# Editing an antibody Fv against a Paenibacillus larvae DUF2524 protein

The target is the DUF2524 domain-containing protein from Paenibacillus larvae: MSAPVKTSTHIRVNALINEIKRIQQDIDCDQTEYEMHKREGNEELQKYFLAQCMAKKKVIERLTKNLNINLPEEE

The starting Fv, with heavy (HC) and light (LC) chains each numbered sequentially: VH: EVQLVESGGGLVQPGGSLRLSCAASEFTISDYNMSWVRQAPGKGLEWVSVISRRGRTAYADSVKGRFTISRDNSKNTLYLQMNSLRAEDTGVYYCARIQLAALRYWGQGTLVTVSS VL: DIQMTQSPSSLSASVGDRVTITCQASQDVGNKLNWYQQKPGKAPKLLIFDATNLQTGVPSRFSASGSGTDFTFTISSLQPEDIATYYCHQGEELFATFGQGTRLEIK

Modelled complex:
Amino acid sequence: MSAPVKTSTHIRVNALINEIKRIQQDIDCDQTEYEMHKREGNEELQKYFLAQCMAKKKVIERLTKNLNINLPEEE
Amino acid sequence: EVQLVESGGGLVQPGGSLRLSCAASEFTISDYNMSWVRQAPGKGLEWVSVISRRGRTAYADSVKGRFTISRDNSKNTLYLQMNSLRAEDTGVYYCARIQLAALRYWGQGTLVTVSS
Amino acid sequence: DIQMTQSPSSLSASVGDRVTITCQASQDVGNKLNWYQQKPGKAPKLLIFDATNLQTGVPSRFSASGSGTDFTFTISSLQPEDIATYYCHQGEELFATFGQGTRLEIK
């Protein structure tokens, strides 16, 4: 995917890392929703949140692996 | 740095109540799943409760119906209300922040002793 | 719920020894297996997450491997400051479960 030809063609590393962390937070939340709906027997929402969780994990994997990004721990 | 500070532990008689607090700094508590974990003297770690970012809660069977996890986002603080306390609830109570299914940040713990 | 069985329950070793601790899950947890160190009187500290990844600041003598149900934690050369109790923890399901712990002492 090419960078857009606009006012900037570069990304601040810290801004990218923060967005990845937010996606990781969403994964934790989706995982919790999946587990709770599984225990409640709500199969429709269980399936939905499992798919959400898996999709976001795949996005993180592609970003970190393909861009050689090592996520630092929070200071 | 990320910090979690528990308070509110103490000595209480069986059947009594106690509220634990966990003050968070350097992060917004409502952005994360948060957990309480306890440890009886000389024993291992036991999960107690979790509250999700969306406010959904779950409890270990041993405390269900007696303990309530909650948070006050305006004070950036997690709580554990403990009612109908029993001797087996004695231990150090830790709060922890969950990130990618790991308990990455822990408080120092607060001691709860249930004894007649 | 997923049960975690940790072995051995206690271990005594000399400085410089290779130390191995195992953890077995009653169900497949994929790679969602974490390892914590707890020194006496202190809170637990995350050492290893997602089965194999070292937390930032953790010395390289610590390592871990495994997936599914069988996991191994290794200290390649034991140091005096490694005296602690070590716990495995599954993060696959909501009800976090810990192993019983392994108390490590120096001879």
């Amino acid at each position: 995917m090419s960078a857009p030809v606009k006012t900037s063609t570069h990304i601040r590393v810290n801004a990218l890392i923060n967005e990845i962390k937010r996606i990781q937070q969403d994964i934790d939340c989706d995982q919790t929703e999946y587990e709770m709906h599984k225990r409640e027997g709500n199969e429709e929402l269980q399936k939905y949140f499992l798919a959400q969780c898996m999709a976001k994990k795949k996005v993180i994997e592609r970003l970190t692996k393909n861009l050689n990004i090592n996520l630092p721990e929070e200071e | 740095e990320v910090q979690l500070v528990e308070s509110g532990g103490g000595l209480v008689q069986p059947g009594g109540s106690l509220r634990l607090s966990c003050a968070a700094s350097e992060f917004t508590i409502s952005d994360y799943n948060m957990s309480w974990v306890r440890q009886a003297p000389g024993k291992g770690l036991e999960w107690v409760s979790v509250i999700s970012r969306r406010g959904r809660t779950a409890y270990a069977d041993s405390v269900k119906g007696r303990f309530t996890i909650s948070r006050d986002n305006s004070k950036n603080t997690l709580y554990l209300q403990m009612n109908s306390l029993r001797a087996e609830d004695t231990g150090v109570y830790y709060c922890a922040r969950i990130q990618l299914a790991a308990l990455r940040y822990w408080g120092q713990g607060t001691l709860v002793t249930v004894s007649s | 719920d997923i049960q975690m069985t940790q072995s051995p329950s206690s271990l005594s070793a000399s400085v410089g020894d290779r130390v191995t601790i195992t953890c077995q899950a009653s169900q497949d947890v994929g790679n969602k297996l974490n390892w914590y160190q707890q020194k006496p009187g202190k809170a637990p500290k995350l050492l290893i997450f997602d089965a194999t990844n070292l937390q930032t600041g953790v010395p390289s003598r610590f390592s871990a491997s495994g997936s599914g149900t069988d996991f191994t934690f290794t200290i390649s050369s034991l140091q005096p400051e490694d005296i602690a109790t070590y716990y495995c923890h599954q993060g696959e399901e909501l009800f976090a479960t810990f192993g019983q712990g392994t108390r490590l002492e120096i001879k």

All structures and binding effects here are computed estimates, and none has been tested experimentally.

## Round 1: HC R104F

In the HC R104F variant, predicted recognition of the target is intact. HC Arg104 in CDR-H3 forms a salt bridge with target Glu73, which phenylalanine only grazes. That charge pair seems dispensable, but nothing is gained, so the starting design remains the current lead.

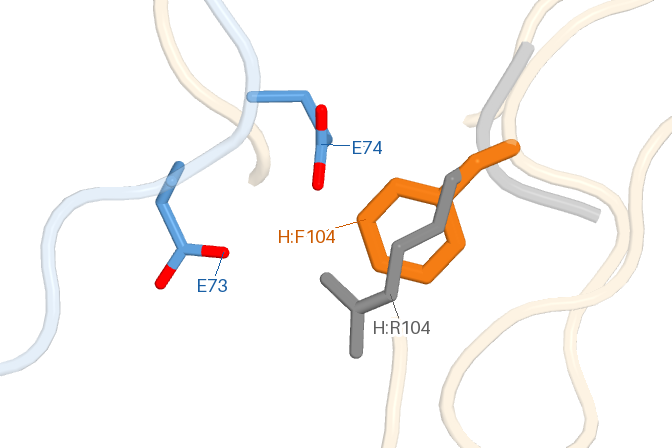
HC R104F beside target Glu73 and Glu74, with the old side chain gray, the new one orange and the target's residues blue. In every panel, a dashed line is a polar contact in that particular model; a bond that most other predictions lack is treated as absent in the text.

## Round 2: HC R53Y

Carrying HC R53Y, the binder is predicted to bind more weakly than the current lead. HC Arg53 in CDR-H2 lies against target Gln25 and Cys29 and pairs with Asp26. The tyrosine variant cannot be placed reliably, so a poor fit for the rigid ring is only a guess. The edit is dropped.

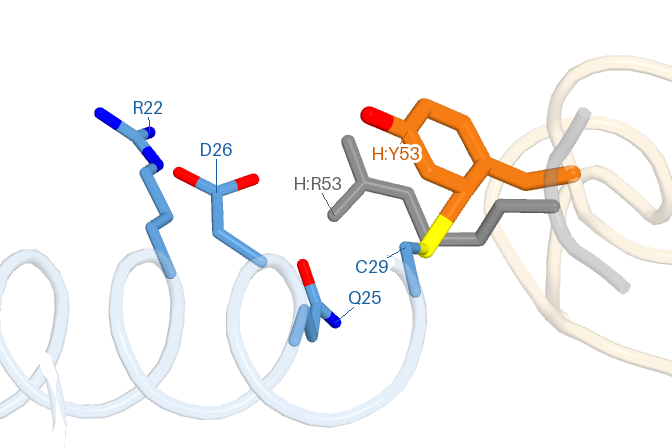
HC R53Y near target Arg22, Gln25, Asp26 and Cys29.

## Round 3: LC T56E and LC L94F

With LC T56E and L94F, computed affinity is on par with the current lead. LC position 56 in CDR-L2 rests against target Glu73 either way. In CDR-L3, LC Phe94 keeps leucine's contacts with target Glu35 and Met36 but loses Thr32. The larger side chain brings no evident benefit, and neither edit is kept.

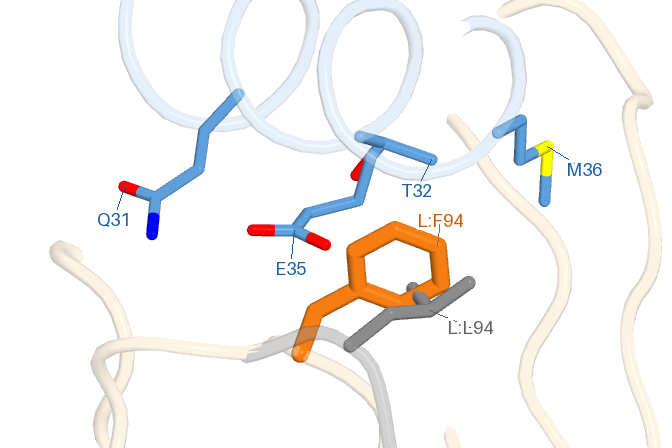
LC L94F with target Gln31, Thr32, Glu35 and Met36.

## Round 4: HC T57V

Per the model, binding after HC T57V moves neither up nor down. Both threonine and valine at this CDR-H2 position merely brush target Met36, so the hydroxyl probably matters little. The current lead stands.

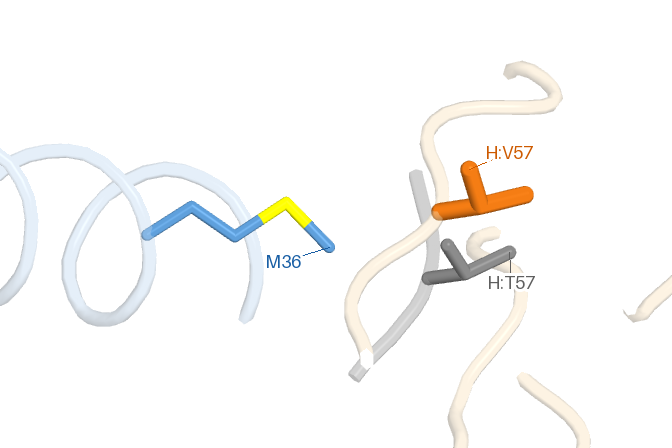
HC T57V next to target Met36.

## Round 5: HC Y32F and HC R53Y

In the variant with HC Y32F and R53Y, predicted recognition is poorer. HC Tyr32 in CDR-H1 hydrogen bonds to target Gln25 and Glu74, and phenylalanine lacks its hydroxyl. However, the variant has no dependable pose, and HC R53Y already hurts alone, so HC Y32F cannot be blamed separately. Both are discarded.

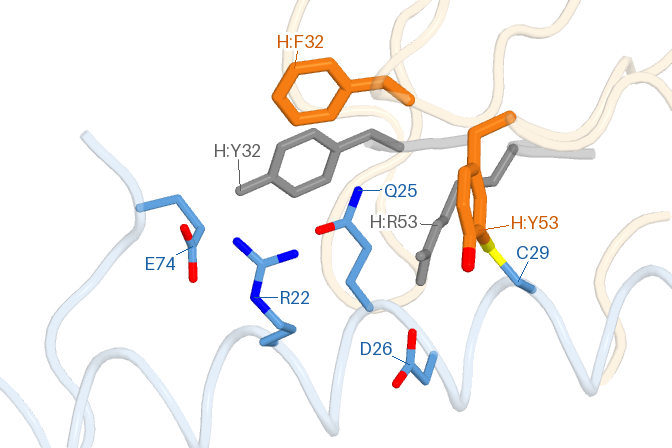
HC R53Y and Y32F with target Gln25, Asp26, Cys29 and Glu74.

## Round 6: HC S52T

Carrying HC S52T, the binder forms a stronger modelled interaction than the current lead, and the edit is kept. Threonine adds a methyl group in CDR-H2 and sits against target Thr32, as serine does. Nearby, HC Arg54 gains a salt bridge to target Asp30, though it also nears the positive Lys56, and HC Ala58 meets target Met36. Some polar contacts with target Glu73 and Gln31 disappear. The branched residue may help by settling the loop differently against the helix.

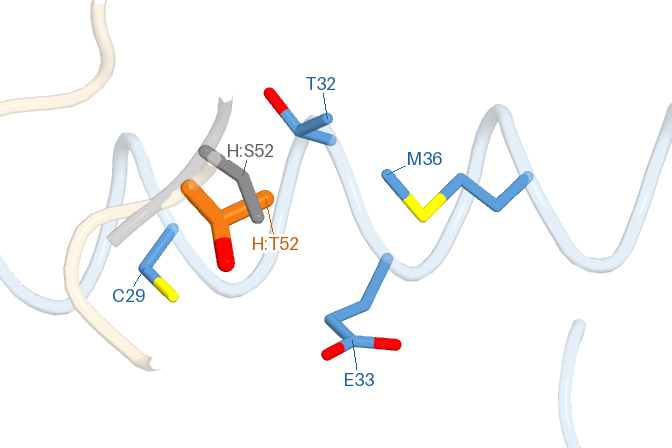
HC S52T among target Cys29, Thr32, Glu33 and Met36.

## Round 7: HC R54Q and LC L94T

With HC R54Q and LC L94T, computed affinity declines sharply. Glutamine removes the charge that pairs HC Arg54 with target Asp30, while threonine offers less nonpolar surface where LC Leu94 meets target Glu35 and Met36. Either loss could matter, and the pose is too uncertain to say more. Neither edit survives.

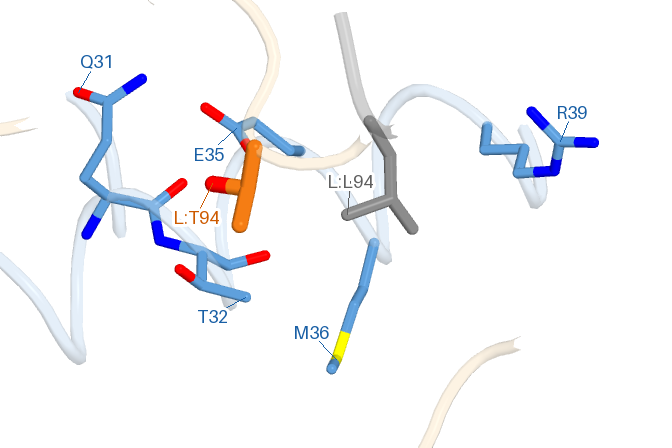
LC L94T, overlaid on the earlier design's pose, near target Thr32, Glu35, Met36 and Arg39.

## Round 8: LC F95P

Per the model, binding after LC F95P moves upward, making this the current lead. Proline gives up most of the phenylalanine's contact with target Arg39. Meanwhile, LC Lys32 gains a hydrogen bond to target Gln31, LC Glu93 settles against target Lys38, and HC Thr52 reaches target Met36. Proline restricts the backbone, so the benefit plausibly comes from the shape of CDR-L3.

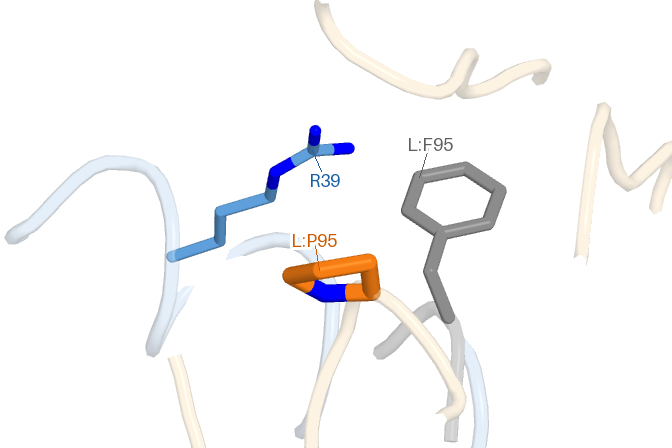
LC F95P beside target Arg39.

## Round 9: HC R54S

In the HC R54S variant, predicted recognition is poorer. HC Arg54 contacts target Cys29 and pairs with Asp30, whereas serine scarcely reaches Glu33. Losing length, charge or both probably costs it on this acidic stretch of helix. Arginine stays.

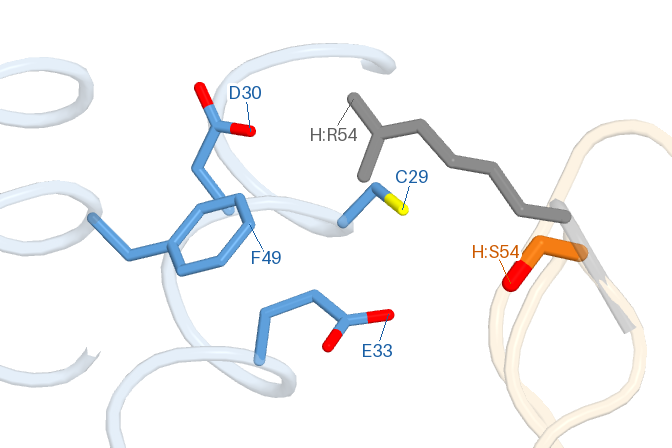
HC R54S with target Cys29, Asp30, Glu33 and Phe49.

## Round 10: HC R54M

Carrying HC R54M, the binder is expected to bind more weakly than the current lead. Methionine is long but neutral, forms no salt bridge and only skims target Cys29. Taken with serine, this suggests that length alone cannot replace arginine's guanidinium group. The edit is dropped.

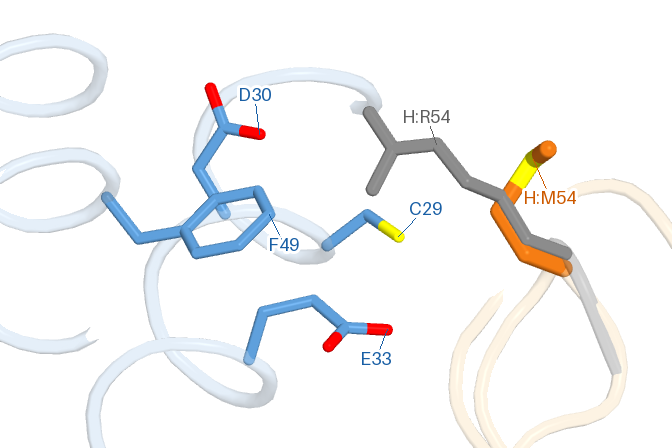
HC R54M with target Cys29, Asp30, Glu33 and Phe49.

## Round 11: LC E92L and LC L94P

With LC E92L and L94P, computed affinity falls far below the current lead. LC Glu92 hydrogen bonds to target Tyr34 and pairs with Lys38, neither of which a leucine side chain can do. LC Leu94 covers target Glu35, Met36 and Arg39, and another proline beside LC Pro95 might distort the loop. Without a reliable pose, the cause stays open. Both edits are discarded.

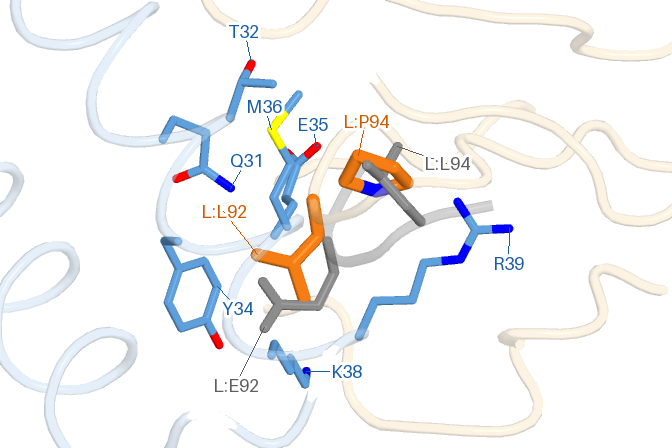
LC L94P and E92L, overlaid on the earlier design's pose, near target Tyr34, Glu35, Met36 and Lys38.

## Round 12: HC N33A

Per the model, binding after HC N33A moves downward. HC Asn33 in CDR-H1 hydrogen bonds to target Thr32 and the backbone of Asp28. Alanine still touches target Thr32 but makes neither bond, which likely explains the decline, along with a lost salt bridge between HC Arg54 and target Asp30. Asparagine is retained.

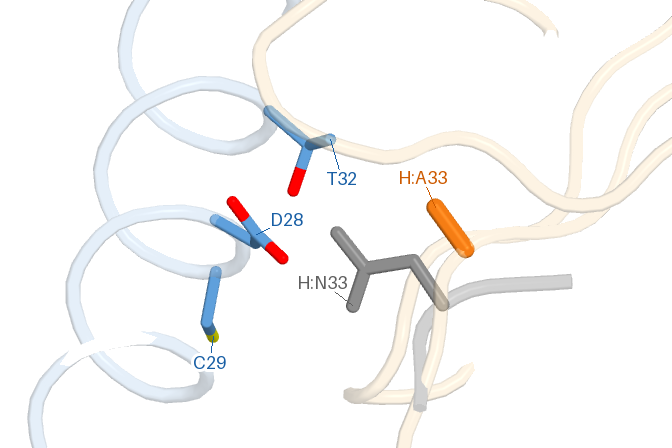
HC N33A beside target Asp28, Cys29 and Thr32.

## Round 13: HC R53N and HC I98V

In the variant with HC R53N and I98V, predicted recognition is intact. HC Asn53 keeps contact with target Cys29 but loses Gln25 and Asp26. HC Arg54 takes over the salt bridge to target Asp26, perhaps compensating. In CDR-H3, HC position 98 hardly meets target Asp28 either way. The current lead is unchanged.

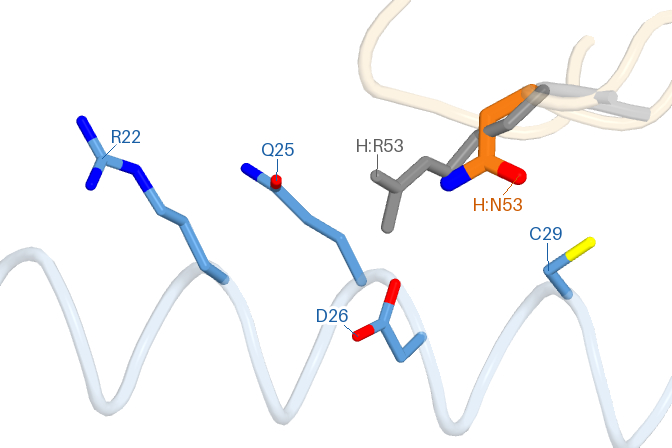
HC R53N near target Arg22, Gln25, Asp26 and Cys29.

## Round 14: HC R56S and LC E93D

Carrying HC R56S and LC E93D, the binder forms a stronger predicted interaction and becomes the current lead. HC Ser56 replaces arginine's salt bridge to target Glu33 with a hydrogen bond, keeping Met36 contact but losing the bond to His37. LC Asp93 preserves the salt bridge to target Lys38.

HC Thr52 now hydrogen bonds to target Glu33, and HC Arg54 switches from target Asp30 to Glu33, away from Lys56. Serine may make room for these neighbours, though neither edit is tested alone.

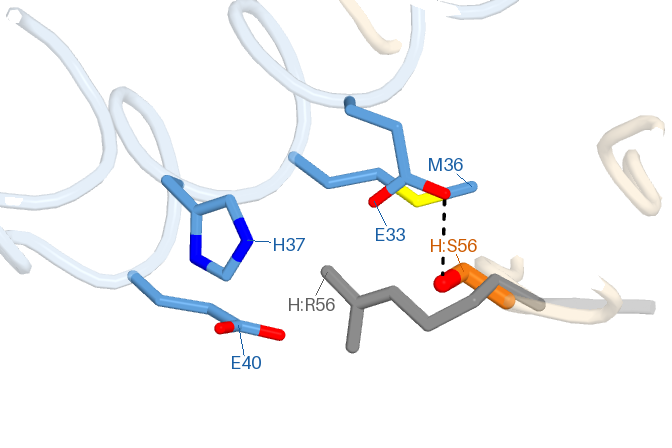
HC R56S with target Glu33, Met36, His37 and Glu40.

## Round 15: HC R53S and LC Q55R

With HC R53S and LC Q55R, computed affinity improves over the current lead, and both are kept. HC Ser53 gives up target Gln25 and Asp26 and only grazes Cys29. In CDR-L2, LC Arg55 lies against target Glu74 and forms a salt bridge where glutamine hardly reaches.

Elsewhere, HC Val2 meets target Glu75 and HC Gln99 bonds to the target's Glu73 backbone, while HC Arg54 loses its salt bridge. Positive charge plausibly suits the acidic tail, but the credit belongs to the pair.

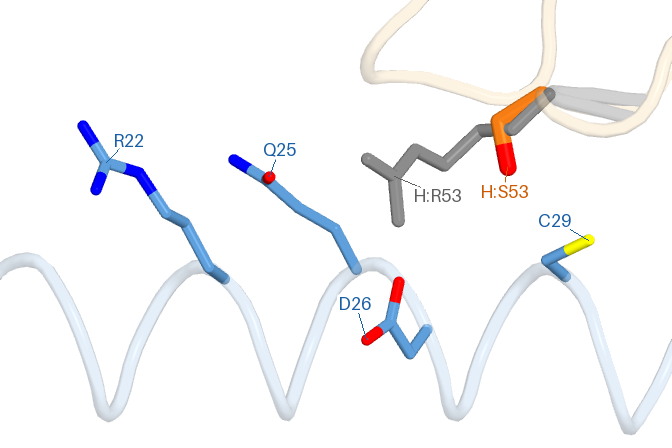
HC R53S near target Arg22, Gln25, Asp26 and Cys29.

## The resulting design

The best design combines HC S52T, R53S and R56S with LC Q55R, E93D and F95P, and is predicted to bind far better than the start: VH: EVQLVESGGGLVQPGGSLRLSCAASEFTISDYNMSWVRQAPGKGLEWVSVITSRGSTAYADSVKGRFTISRDNSKNTLYLQMNSLRAEDTGVYYCARIQLAALRYWGQGTLVTVSS VL: DIQMTQSPSSLSASVGDRVTITCQASQDVGNKLNWYQQKPGKAPKLLIFDATNLRTGVPSRFSASGSGTDFTFTISSLQPEDIATYYCHQGEDLPATFGQGTRLEIK

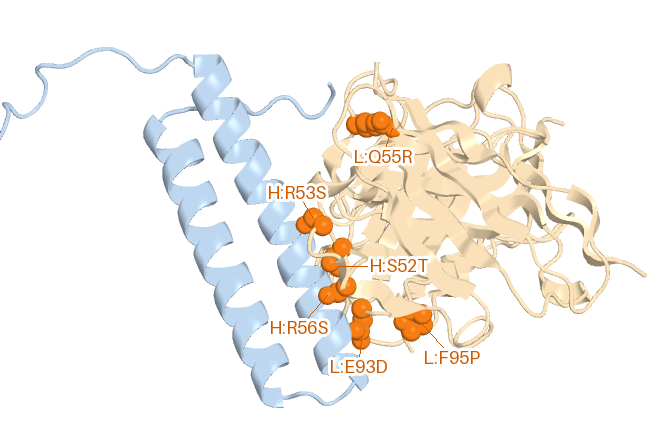
The final complex, with the target pale blue, the binder pale orange and side chains that differ from the start as orange spheres.

## What this target wants

Along the target helix from Gln24 to Arg39, the predictions favor compact hydrogen-bonding side chains: HC Asn33 at target Asp28 and Thr32, and HC Thr52 and Ser56 at target Glu33. HC Tyr32 holds target Gln25, and the backbone of HC Leu100 and Ala101 engages target Asp28. Arginine is preferred at HC 54, although it ends up packing against target Cys29, Glu33 and Phe49 without a salt bridge.

In CDR-L3, they favor an acid at LC 93 for target Lys38, a hydrophobic residue at LC 94 over target Met36, and proline at LC 95. The target's Glu73 to Glu75 tail is met by positive side chains, namely LC Arg55, HC Arg97 and the apparently replaceable HC Arg104.

The predictions argue against tyrosine at HC 53, where smaller polar residues are tolerated in paired edits, and against removing the HC Asn33 amide or neutralizing HC Arg54. Threonine and proline at LC 94 also deserve caution, since they appear in the largest predicted losses, each alongside another edit.